# Minibinder design against an Alcaligenaceae phosphoglycolate phosphatase

The target was a phosphoglycolate phosphatase from Alcaligenaceae, possibly a single domain of it. The site spanned helices, loops and strands, mixing nonpolar and charged side chains.

Target sequence: MNDAGKILNTHTALIFDLDGTLINTEPDIRRALNDALKQCGFEPMPAQMPVPNMHATLGDIVSAVMESQRIPAAAMPDLLDAYANYYRDNGHVDAQLYPGVLAFLNKQQQRGCVMAVCTNKIRKDALRVLAHCEILPFFGSVVGGDTAVHPKPHPAPLLQVLQEISRVPQEAVFVGDTYVDALCASQVNMDFVHHEAGYGGEKVFEYPASARFMSYRDLLQV

Starting 65-residue minibinder: MDFSFSSEDAKRMIRRFLAHPDKLQARLLAEFLIDEFGLDDEFPREGWTREEYKEILKKLLEKME

In silico complex, binder last:
């Protein structure tokens, strides 16, 4: 049994990031961004460029793309509208659960674990992608980047999740993929477990984690 | 408008919940479907209990069939 399996299978509450933790959303976000750029008369992101700031709010992601492509700041409102219109018209067709997530969530629900989502994604979009992937009913709380007074790594969104599920930090584990998740959890003295297949790169390893895992499939063997 | 979520998608999600009603959370699913299908007038937000949310899901399924 790996250390992540021991921790995640014994706590009474699990709180998850969404992008890069439950759902591989980068291809979905990339397509929405490129469609928005095209609709507003701009070039798509270069094929080699990863979507920047996957840990951040949509505004920060769009700003980083605009800076890299020298797009005038005045285009921001039109780009945000086009991005929202893409999802209204297309849904989340390119978003997929990481392997083993569904089986893992079923296992935790069967043992009576309370589960929630804490994400910097806009709450409405989080609900839609969770519903698209058919995992929304597992969660008792979904807090988005626009739900609390500040997004992660500020502790407010995580504290709001804890309040909504009636748990204290020591009863819960935060599962995430970027340094923003690690830092957010540390500020409330919550254990952090790192999903290594997400978007955290090298920076997340500069932050302590109670355990790290590559695949949810490995968590099912115990 | 809501091409992301058809009545068939909604029915599938509700049926999955109803197969495991003691293990899954009705509230977020019910609230999400009410919002996505514009059903607030028929199902107003009233601080519903867990059991009332389960009944709302059953009524939504009937409505979509």
């Amino acid at each position: 049994m790996n250390d992540a399996g021991k921790i995640l299978n014994t706590h009474t509450a699990l709180i998850f990031d969404l992008d890069g933790t439950l759902i591989n959303t980068e291809p979905d976000i990339r397509r929405a961004l490129n469609d928005a750029l095209k609709q507003c008369g701009f070039e798509p992101m270069p094929a080699q460029m990863p979507v920047p700031n996957m840990h951040a709010t949509l505004g920060d992601i769009v700003s980083a793309v605009m800076e890299s492509q020298r797009i005038p700041a005045a285009a921001m409102p039109d780009l945000l509208d086009a991005y929202a219109n893409y999802y209204r018209d297309n849904g989340h067709v390119d978003a997929q659960l990481y392997p083993g997530v569904l089986a893992f969530l079923n296992k935790q629900q069967q043992r009576g674990c309370v589960m929630a989502v804490c994400t910097n994604k806009i709450r409405k979009d989080a609900l839609r992608v969770l519903a698209h992937c058919e995992i929304l009913p597992f969660f008792g709380s979904v807090v988005g980047g626009d739900t609390a007074v500040h997004p992660k790594p500020h502790p407010a969104p995580l504290l709001q999740v804890l309040q909504e599920i009636s748990r204290v930090p020591q009863e819960a584990v935060f599962v995430g993929d970027t340094y923003v998740d690690a830092l957010c959890a540390s500020q409330v003295n919550m254990d952090f477990v790192h999903h290594e297949a997400g978007y955290g790169g090298e920076k997340v390893f500069e932050y302590p984690a109670s355990a790290r895992f590559m695949s949810y499939r490995d968590l099912l063997q115990v | 408008m809501d091409f992301s979520f058809s009545s068939e998608d909604a029915k599938r999600m509700i049926r999955r919940f109803l197969a495991h009603p003691d293990k899954l959370q009705a509230r977020l699913l019910a609230e999400f479907l009410i919002d996505e299908f514009g059903l607030d007038d028929e199902f107003p937000r009233e601080g519903w209990t867990r059991e009332e949310y389960k009944e709302i899901l059953k009524k939504l399924l009937e409505k979509m069939e």

All structures and binding outcomes were computed, and none was measured. Each mutant was made from and compared with the template, meaning the best design so far. Swaps always refer to binder residues.

## 1. Leu28Val

The predicted binding call for Leu28Val was a gain. In the binder's second helix, leucine had rested against target Leu136, Phe139, Ser141 and Val142. Valine kept Leu136 and Ser141 and met Gly140 in place of the others. A shorter, still nonpolar side chain may have let the helix sit more snugly. This mutant became the template.

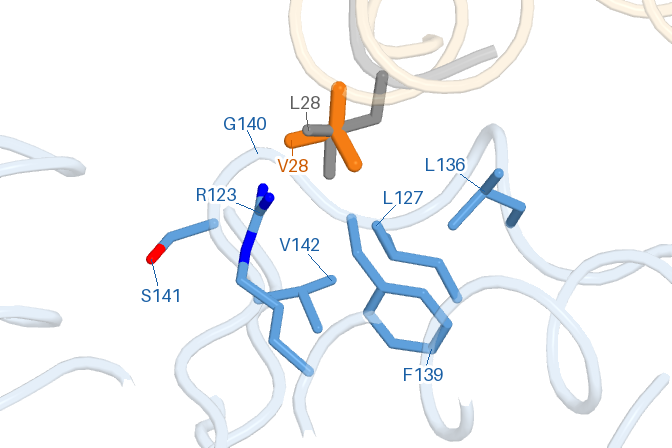
Leu28Val near target Leu136, Gly140 and Ser141, with the old side chain gray, the new one orange and target residues blue. Only one of the repeated predictions is pictured each time, with dashes for its possible hydrogen bonds; the description keeps to bonds found in a majority of the models.

## 2. Gly47Asp

The binder bearing Gly47Asp was predicted to perform like the template. Neither residue made lasting contact with the target from this loop, which may explain why the added charge mattered little. The swap was not kept.

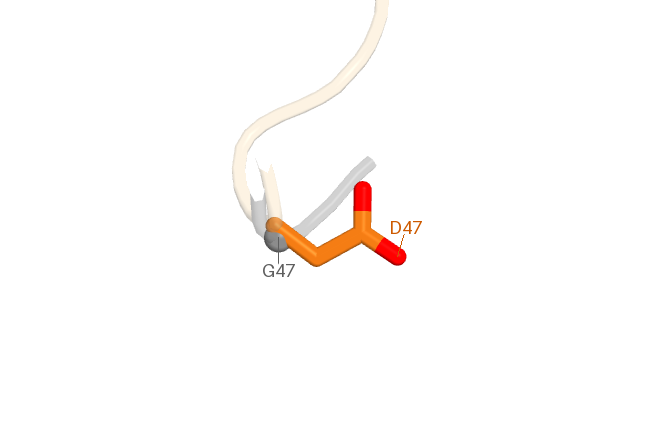
Gly47Asp, with no target residue close enough to draw.

## 3. Asp9Ser

When introduced into the first helix, Asp9Ser improved predicted binding. Aspartate had no stable partner, whereas serine hydrogen-bonded to target Glu134, and binder Met13 also settled against that glutamate. Replacing a negative charge with a hydroxyl probably suited this acidic neighbor. The swap was carried forward.

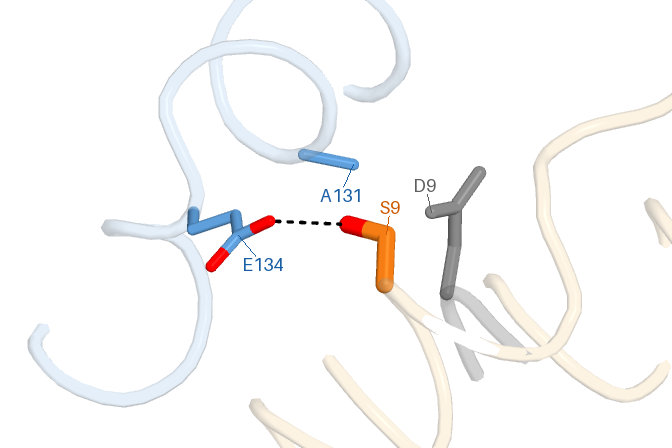
Asp9Ser beside target Ala131 and Glu134.

## 4. Asp2Gly, Phe5Leu and Leu24Glu

Our calculations indicated that Asp2Gly, Phe5Leu and Leu24Glu together favored complex formation. Each loop position actually gave up contact: Gly2 lost the salt bridge to target Arg88, Leu5 left target Ala131, and Glu24 left target Gln109 and Phe138.

Elsewhere, binder Arg16 reached target Pro137, and binder His20 and Lys23 hydrogen-bonded to target Gln109. These gains may have outweighed the losses, but no single swap could be credited. All three entered the template.

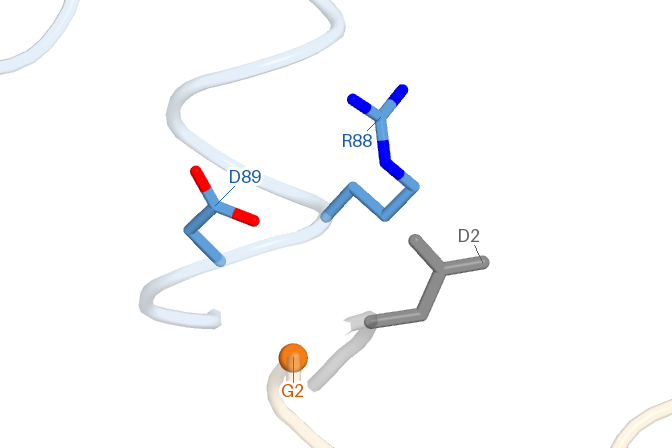
Asp2Gly near target Arg88 and Asp89.

## 5. Pro21Gly, Phe43Lys and Lys54Ala

The computed call for Pro21Gly, Phe43Lys and Lys54Ala together was a loss. None of these positions engaged the target before or after, yet binder Phe3 left target Asn90 and Gly91, and binder Arg16 lost its hydrogen bond to the target's Glu134 backbone. A change in the binder's own shape or flexibility was a possible cause. The template stayed.

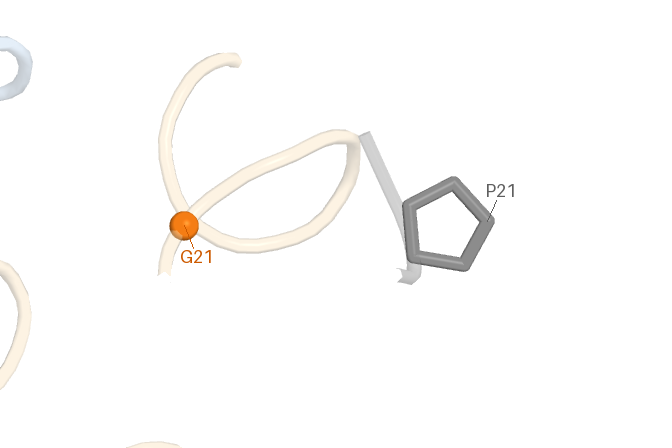
Pro21Gly, with the old binder laid onto the new pose and no target residue close enough to draw.

## 6. Glu36Tyr

The binder bearing Glu36Tyr underperformed the template in the predictions. From the second helix, glutamate had lain against target Arg128 and formed a salt bridge with it, while tyrosine found no lasting partner. Binder Phe3 shifted toward Arg128 and lost its backbone hydrogen bond to target Arg88. Losing the charge pair probably contributed, and Glu36 was retained.

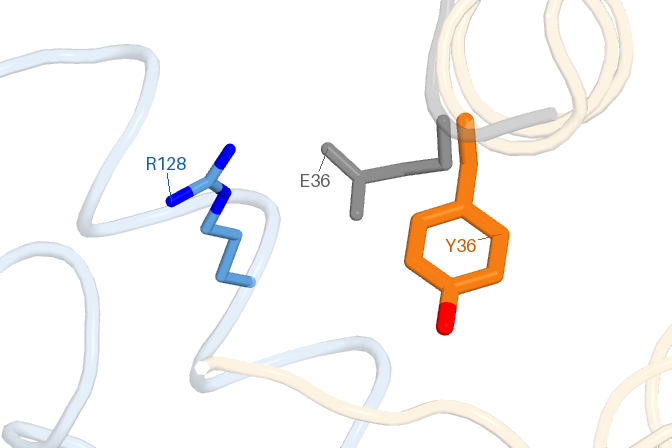
Glu36Tyr beside target Arg128.

## 7. Ser7Asn, Arg16His and Lys58Arg

Introduced together, Ser7Asn, Arg16His and Lys58Arg impaired predicted binding. Binder positions 7 and 58 stayed clear of the target. In the first helix, His16 kept arginine's contact with target Pro137 and Phe138 but hydrogen-bonded to target Gln109 instead of the Glu134 backbone. Binder Lys23 lost its own bond to Gln109. Position 16 was the likeliest cause, though this mutant could not isolate it. No swap was kept.

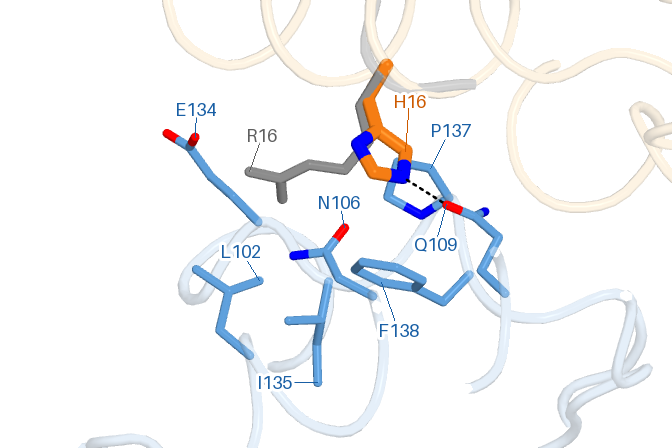
Arg16His among target Gln109, Glu134, Pro137 and Phe138.

## 8. Arg16His

Our calculations indicated that Arg16His alone disfavored complex formation. Histidine again traded the target's Glu134 backbone for Gln109, and binder Lys23 lost hydrogen bonds to target Gln109 and the Pro137 backbone. The shorter side chain apparently could not match arginine's reach and may have competed with Lys23. Arg16 stayed.

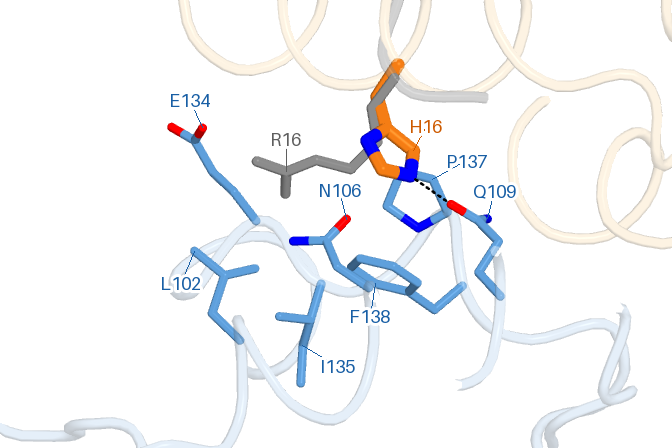
Arg16His near target Gln109, Glu134 and Pro137.

## 9. Arg50Lys

The predicted call for Arg50Lys was a loss. Arginine in the third helix had only grazed target Glu164 and Ser166, and lysine made no persistent contact. Binder His20 and Lys23 also lost their hydrogen bonds to target Gln109. The small local change did not readily explain this, and the swap was dropped.

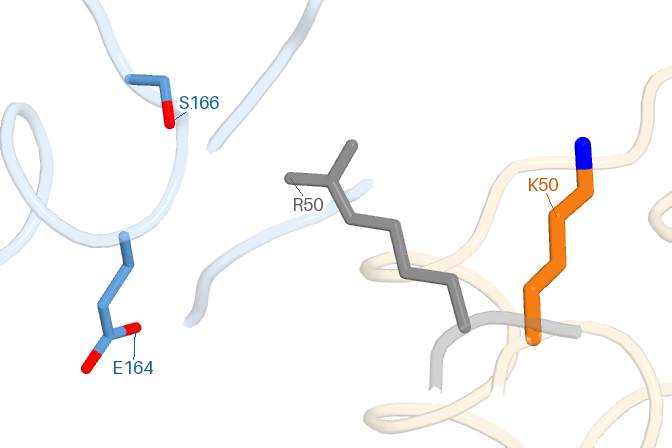
Arg50Lys near target Glu164 and Ser166.

## 10. Tyr53Phe

The binder bearing Tyr53Phe was predicted to underperform the template. Neither ring engaged the target from the third helix, but binder His20 and Lys23 again lost their bonds to target Gln109. The contacts did not show why removing the hydroxyl had this effect. Tyr53 was retained.

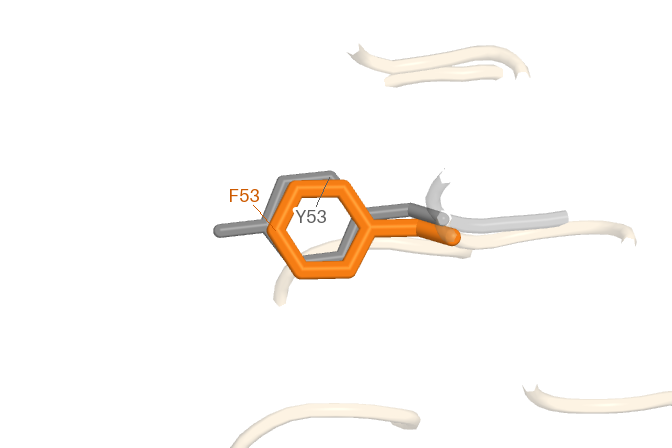
Tyr53Phe, with no target residue close enough to draw.

## 11. Lys58Arg

On its own, Lys58Arg had essentially no effect on predicted binding. This third-helix position kept its positive charge and stayed off the interface, which fitted the idea that Arg16His had driven the loss in mutant 7. The template was unchanged.

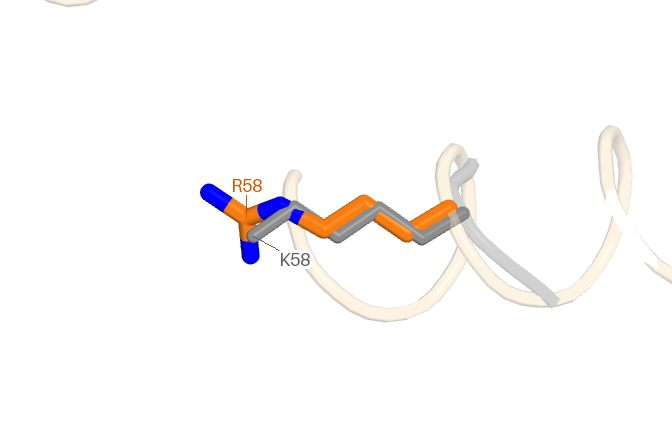
Lys58Arg, with no target residue within drawing range.

## 12. Arg16Glu, Gln25Thr and Phe32Val

Our calculations indicated that Arg16Glu, Gln25Thr and Phe32Val together strongly disfavored complex formation. The complex could not be modelled reliably, so new contacts were unknown. In the template, Arg16 had bonded to the target's Glu134 backbone, Gln25 had touched target Gly140, and Phe32 had covered target Leu127, Arg128, Ala131 and Leu136. Reversing a charge near Glu134 and removing a broad aromatic contact were both plausible causes. All three swaps were discarded.

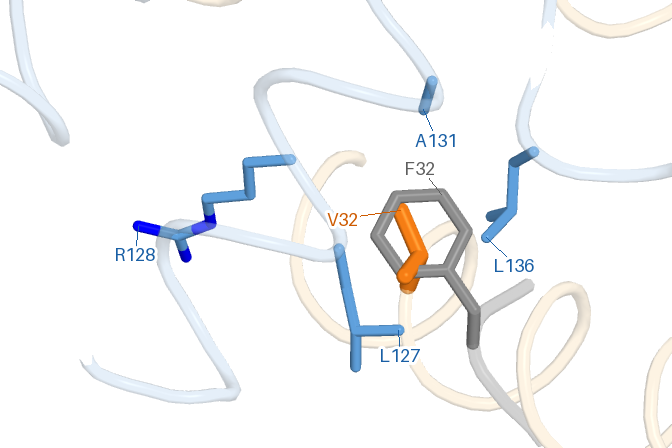
Phe32Val with target Leu127, Arg128, Ala131 and Leu136.

## 13. Leu29Trp

The computed call for Leu29Trp was a large loss. Both side chains lay against target Leu136 and Pro137 from the second helix. However, binder Arg16 left Pro137, and binder Phe3 lost its hold on target Arg88 and Asn90. The bulky indole may have pushed the binder out of position. Leu29 stayed.

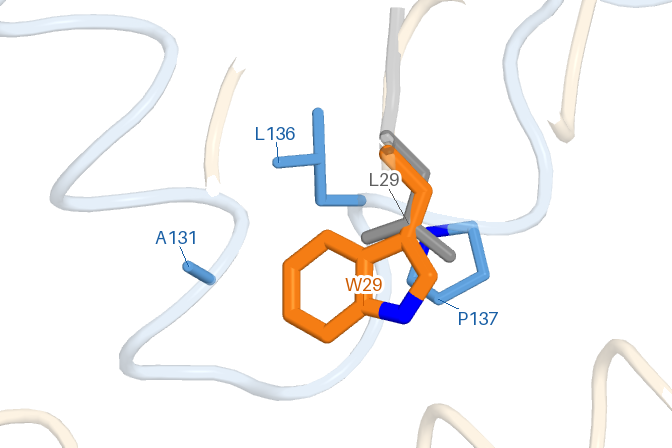
Leu29Trp against target Leu136 and Pro137.

## 14. Phe3Gln, Lys23Glu and Val28Ser

The binder bearing Phe3Gln, Lys23Glu and Val28Ser fell far below the template in the predictions. Gln3 lost the backbone bond to target Arg88 and only brushed Gly91. Glu23 lost lysine's bonds to target Gln109 and the Pro137 and Phe138 backbone, as expected of a side chain unable to donate hydrogen bonds. Ser28 left the target's Leu136 patch and just reached Arg123. Blame could not be divided among the swaps, and none was kept.

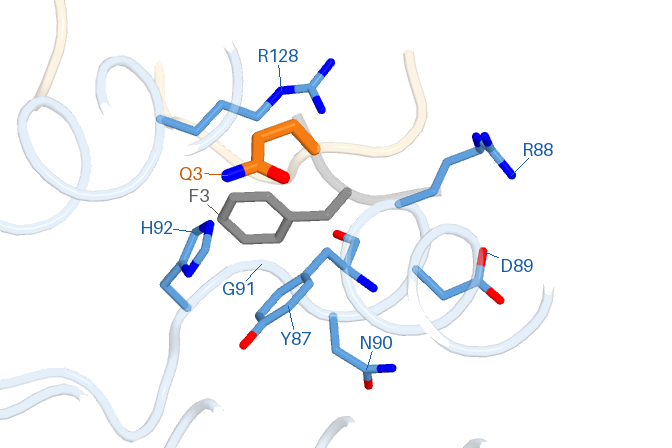
Phe3Gln beside target Arg88, Asn90 and Gly91.

## 15. Arg16His, Pro21Gly and Arg27Lys

In combination, Arg16His, Pro21Gly and Arg27Lys severely impaired predicted binding. His16 again turned from target Glu134 to Gln109, which Gly21 now grazed, while binder His20 and Lys23 lost their bonds there. In the second helix, Arg27 had formed a salt bridge with target Glu164 despite sitting near the like-charged target Arg123, but lysine engaged neither. The drop exceeded that of Arg16His alone, suggesting an added cost from one or both other swaps. The template stayed.

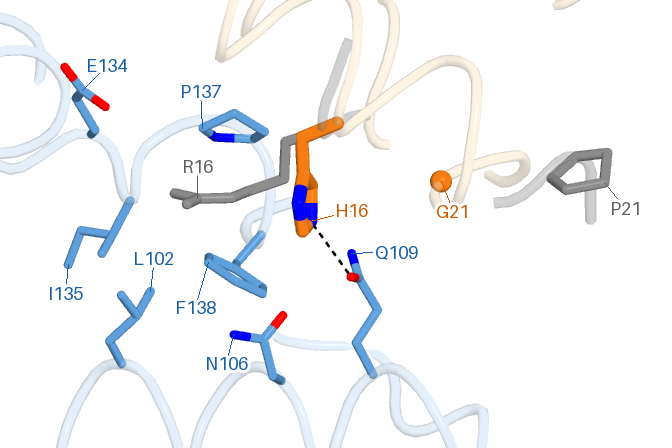
Arg16His and Pro21Gly near target Gln109, Glu134 and Phe138.

## 16. Phe3Trp

Our calculations indicated that Phe3Trp was about neutral toward complex formation. In the N-terminal loop, tryptophan kept phenylalanine's contacts with target Arg88, Asn90 and Gly91, added a backbone hydrogen bond to Asp89 and reached Arg128. Binder Glu36 no longer lay against Arg128, so the gains and loss may have cancelled. The swap was not adopted.

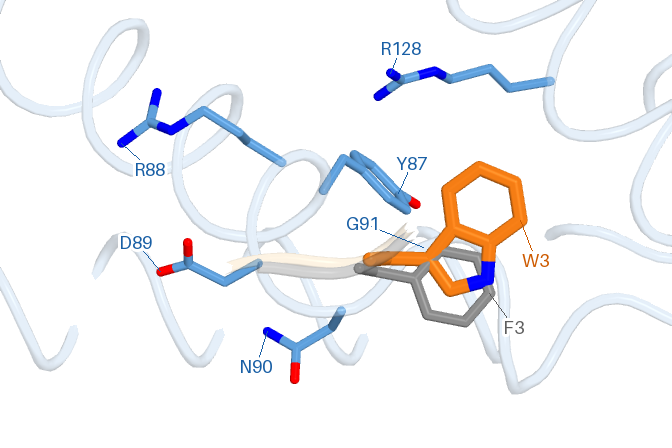
Phe3Trp near target Arg88, Asp89, Asn90, Gly91 and Arg128.

## 17. Val28Asn

The predicted call for Val28Asn was a heavy loss. Asparagine abandoned target Leu136, Gly140 and Ser141 and hydrogen-bonded to target Arg123. Binder Arg16 and Lys23 also lost bonds to the target backbone. Like serine earlier, the polar side chain left the patch, suggesting that this spot needed a nonpolar group. Val28 was retained.

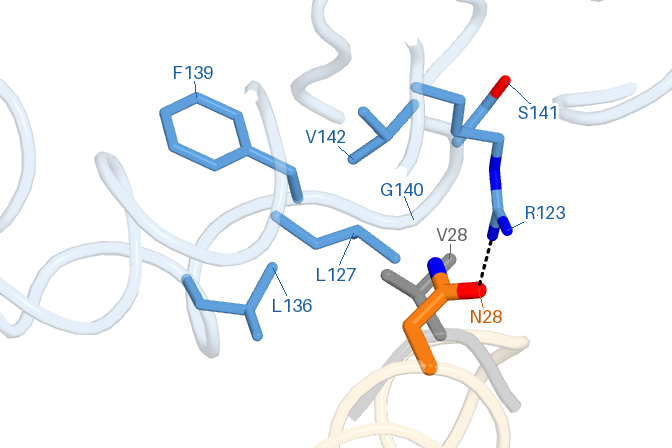
Val28Asn among target Arg123, Leu136, Gly140 and Ser141.

## 18. Ser9Arg, His20Ser and Gln25Met

The binder bearing Ser9Arg, His20Ser and Gln25Met was predicted to underperform the template. Arg9 replaced serine's hydrogen bond to target Glu134 with a salt bridge and bonded to the target's His132 backbone. Met25 added target Ile165 to the existing Gly140 contact. However, Ser20 touched target Gln109 without histidine's hydrogen bond, and binder Lys23 lost its bonds to target Gln109, Pro137 and Phe138. These losses probably outweighed the gains, though no swap could be singled out. None was kept.

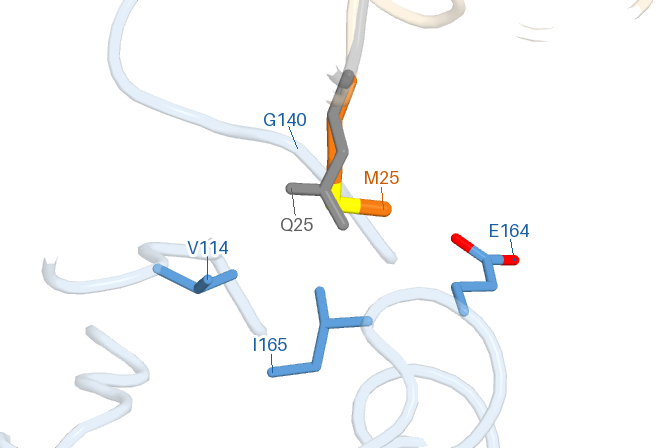
Gln25Met near target Gly140 and Ile165.

## Final design and target preferences

The best design was mutant 4, carrying Asp2Gly, Phe5Leu, Asp9Ser, Leu24Glu and Leu28Val. It was predicted to bind far better than the starting design, with a confidently modelled interface.

Final sequence: MGFSLSSESAKRMIRRFLAHPDKEQARVLAEFLIDEFGLDDEFPREGWTREEYKEILKKLLEKME

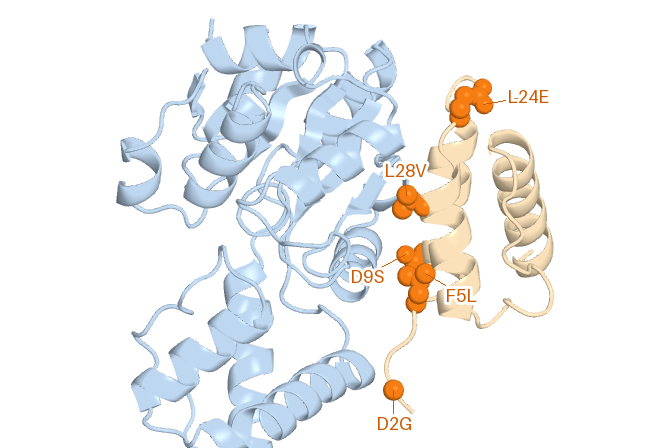
The final complex, with the target pale blue, the binder pale orange and side chains that differ from the start as orange spheres.

The predictions favored a nonpolar center around target Leu136: compact valine at binder position 28 and leucine at 29, alongside Phe32, which was never changed alone. Around it, they favored hydrogen-bond donors and complementary charges. Binder Ser9, Arg12 and Arg16 met target Glu134, binder His20 and Lys23 held target Gln109, and Lys23 also bonded to the target's Pro137 and Phe138 backbone. Binder Glu36 paired with target Arg128, and binder Arg27 with target Glu164. At binder position 3, either phenylalanine or tryptophan suited the target's Arg88 to Gly91 stretch.

The predictions argued against polar side chains at binder position 28, tryptophan's bulk at 29, and aspartate at 9. They also disfavored trading Arg16 for histidine or Glu36 for tyrosine, and even conservative swaps of Arg50 and Tyr53 carried a cost.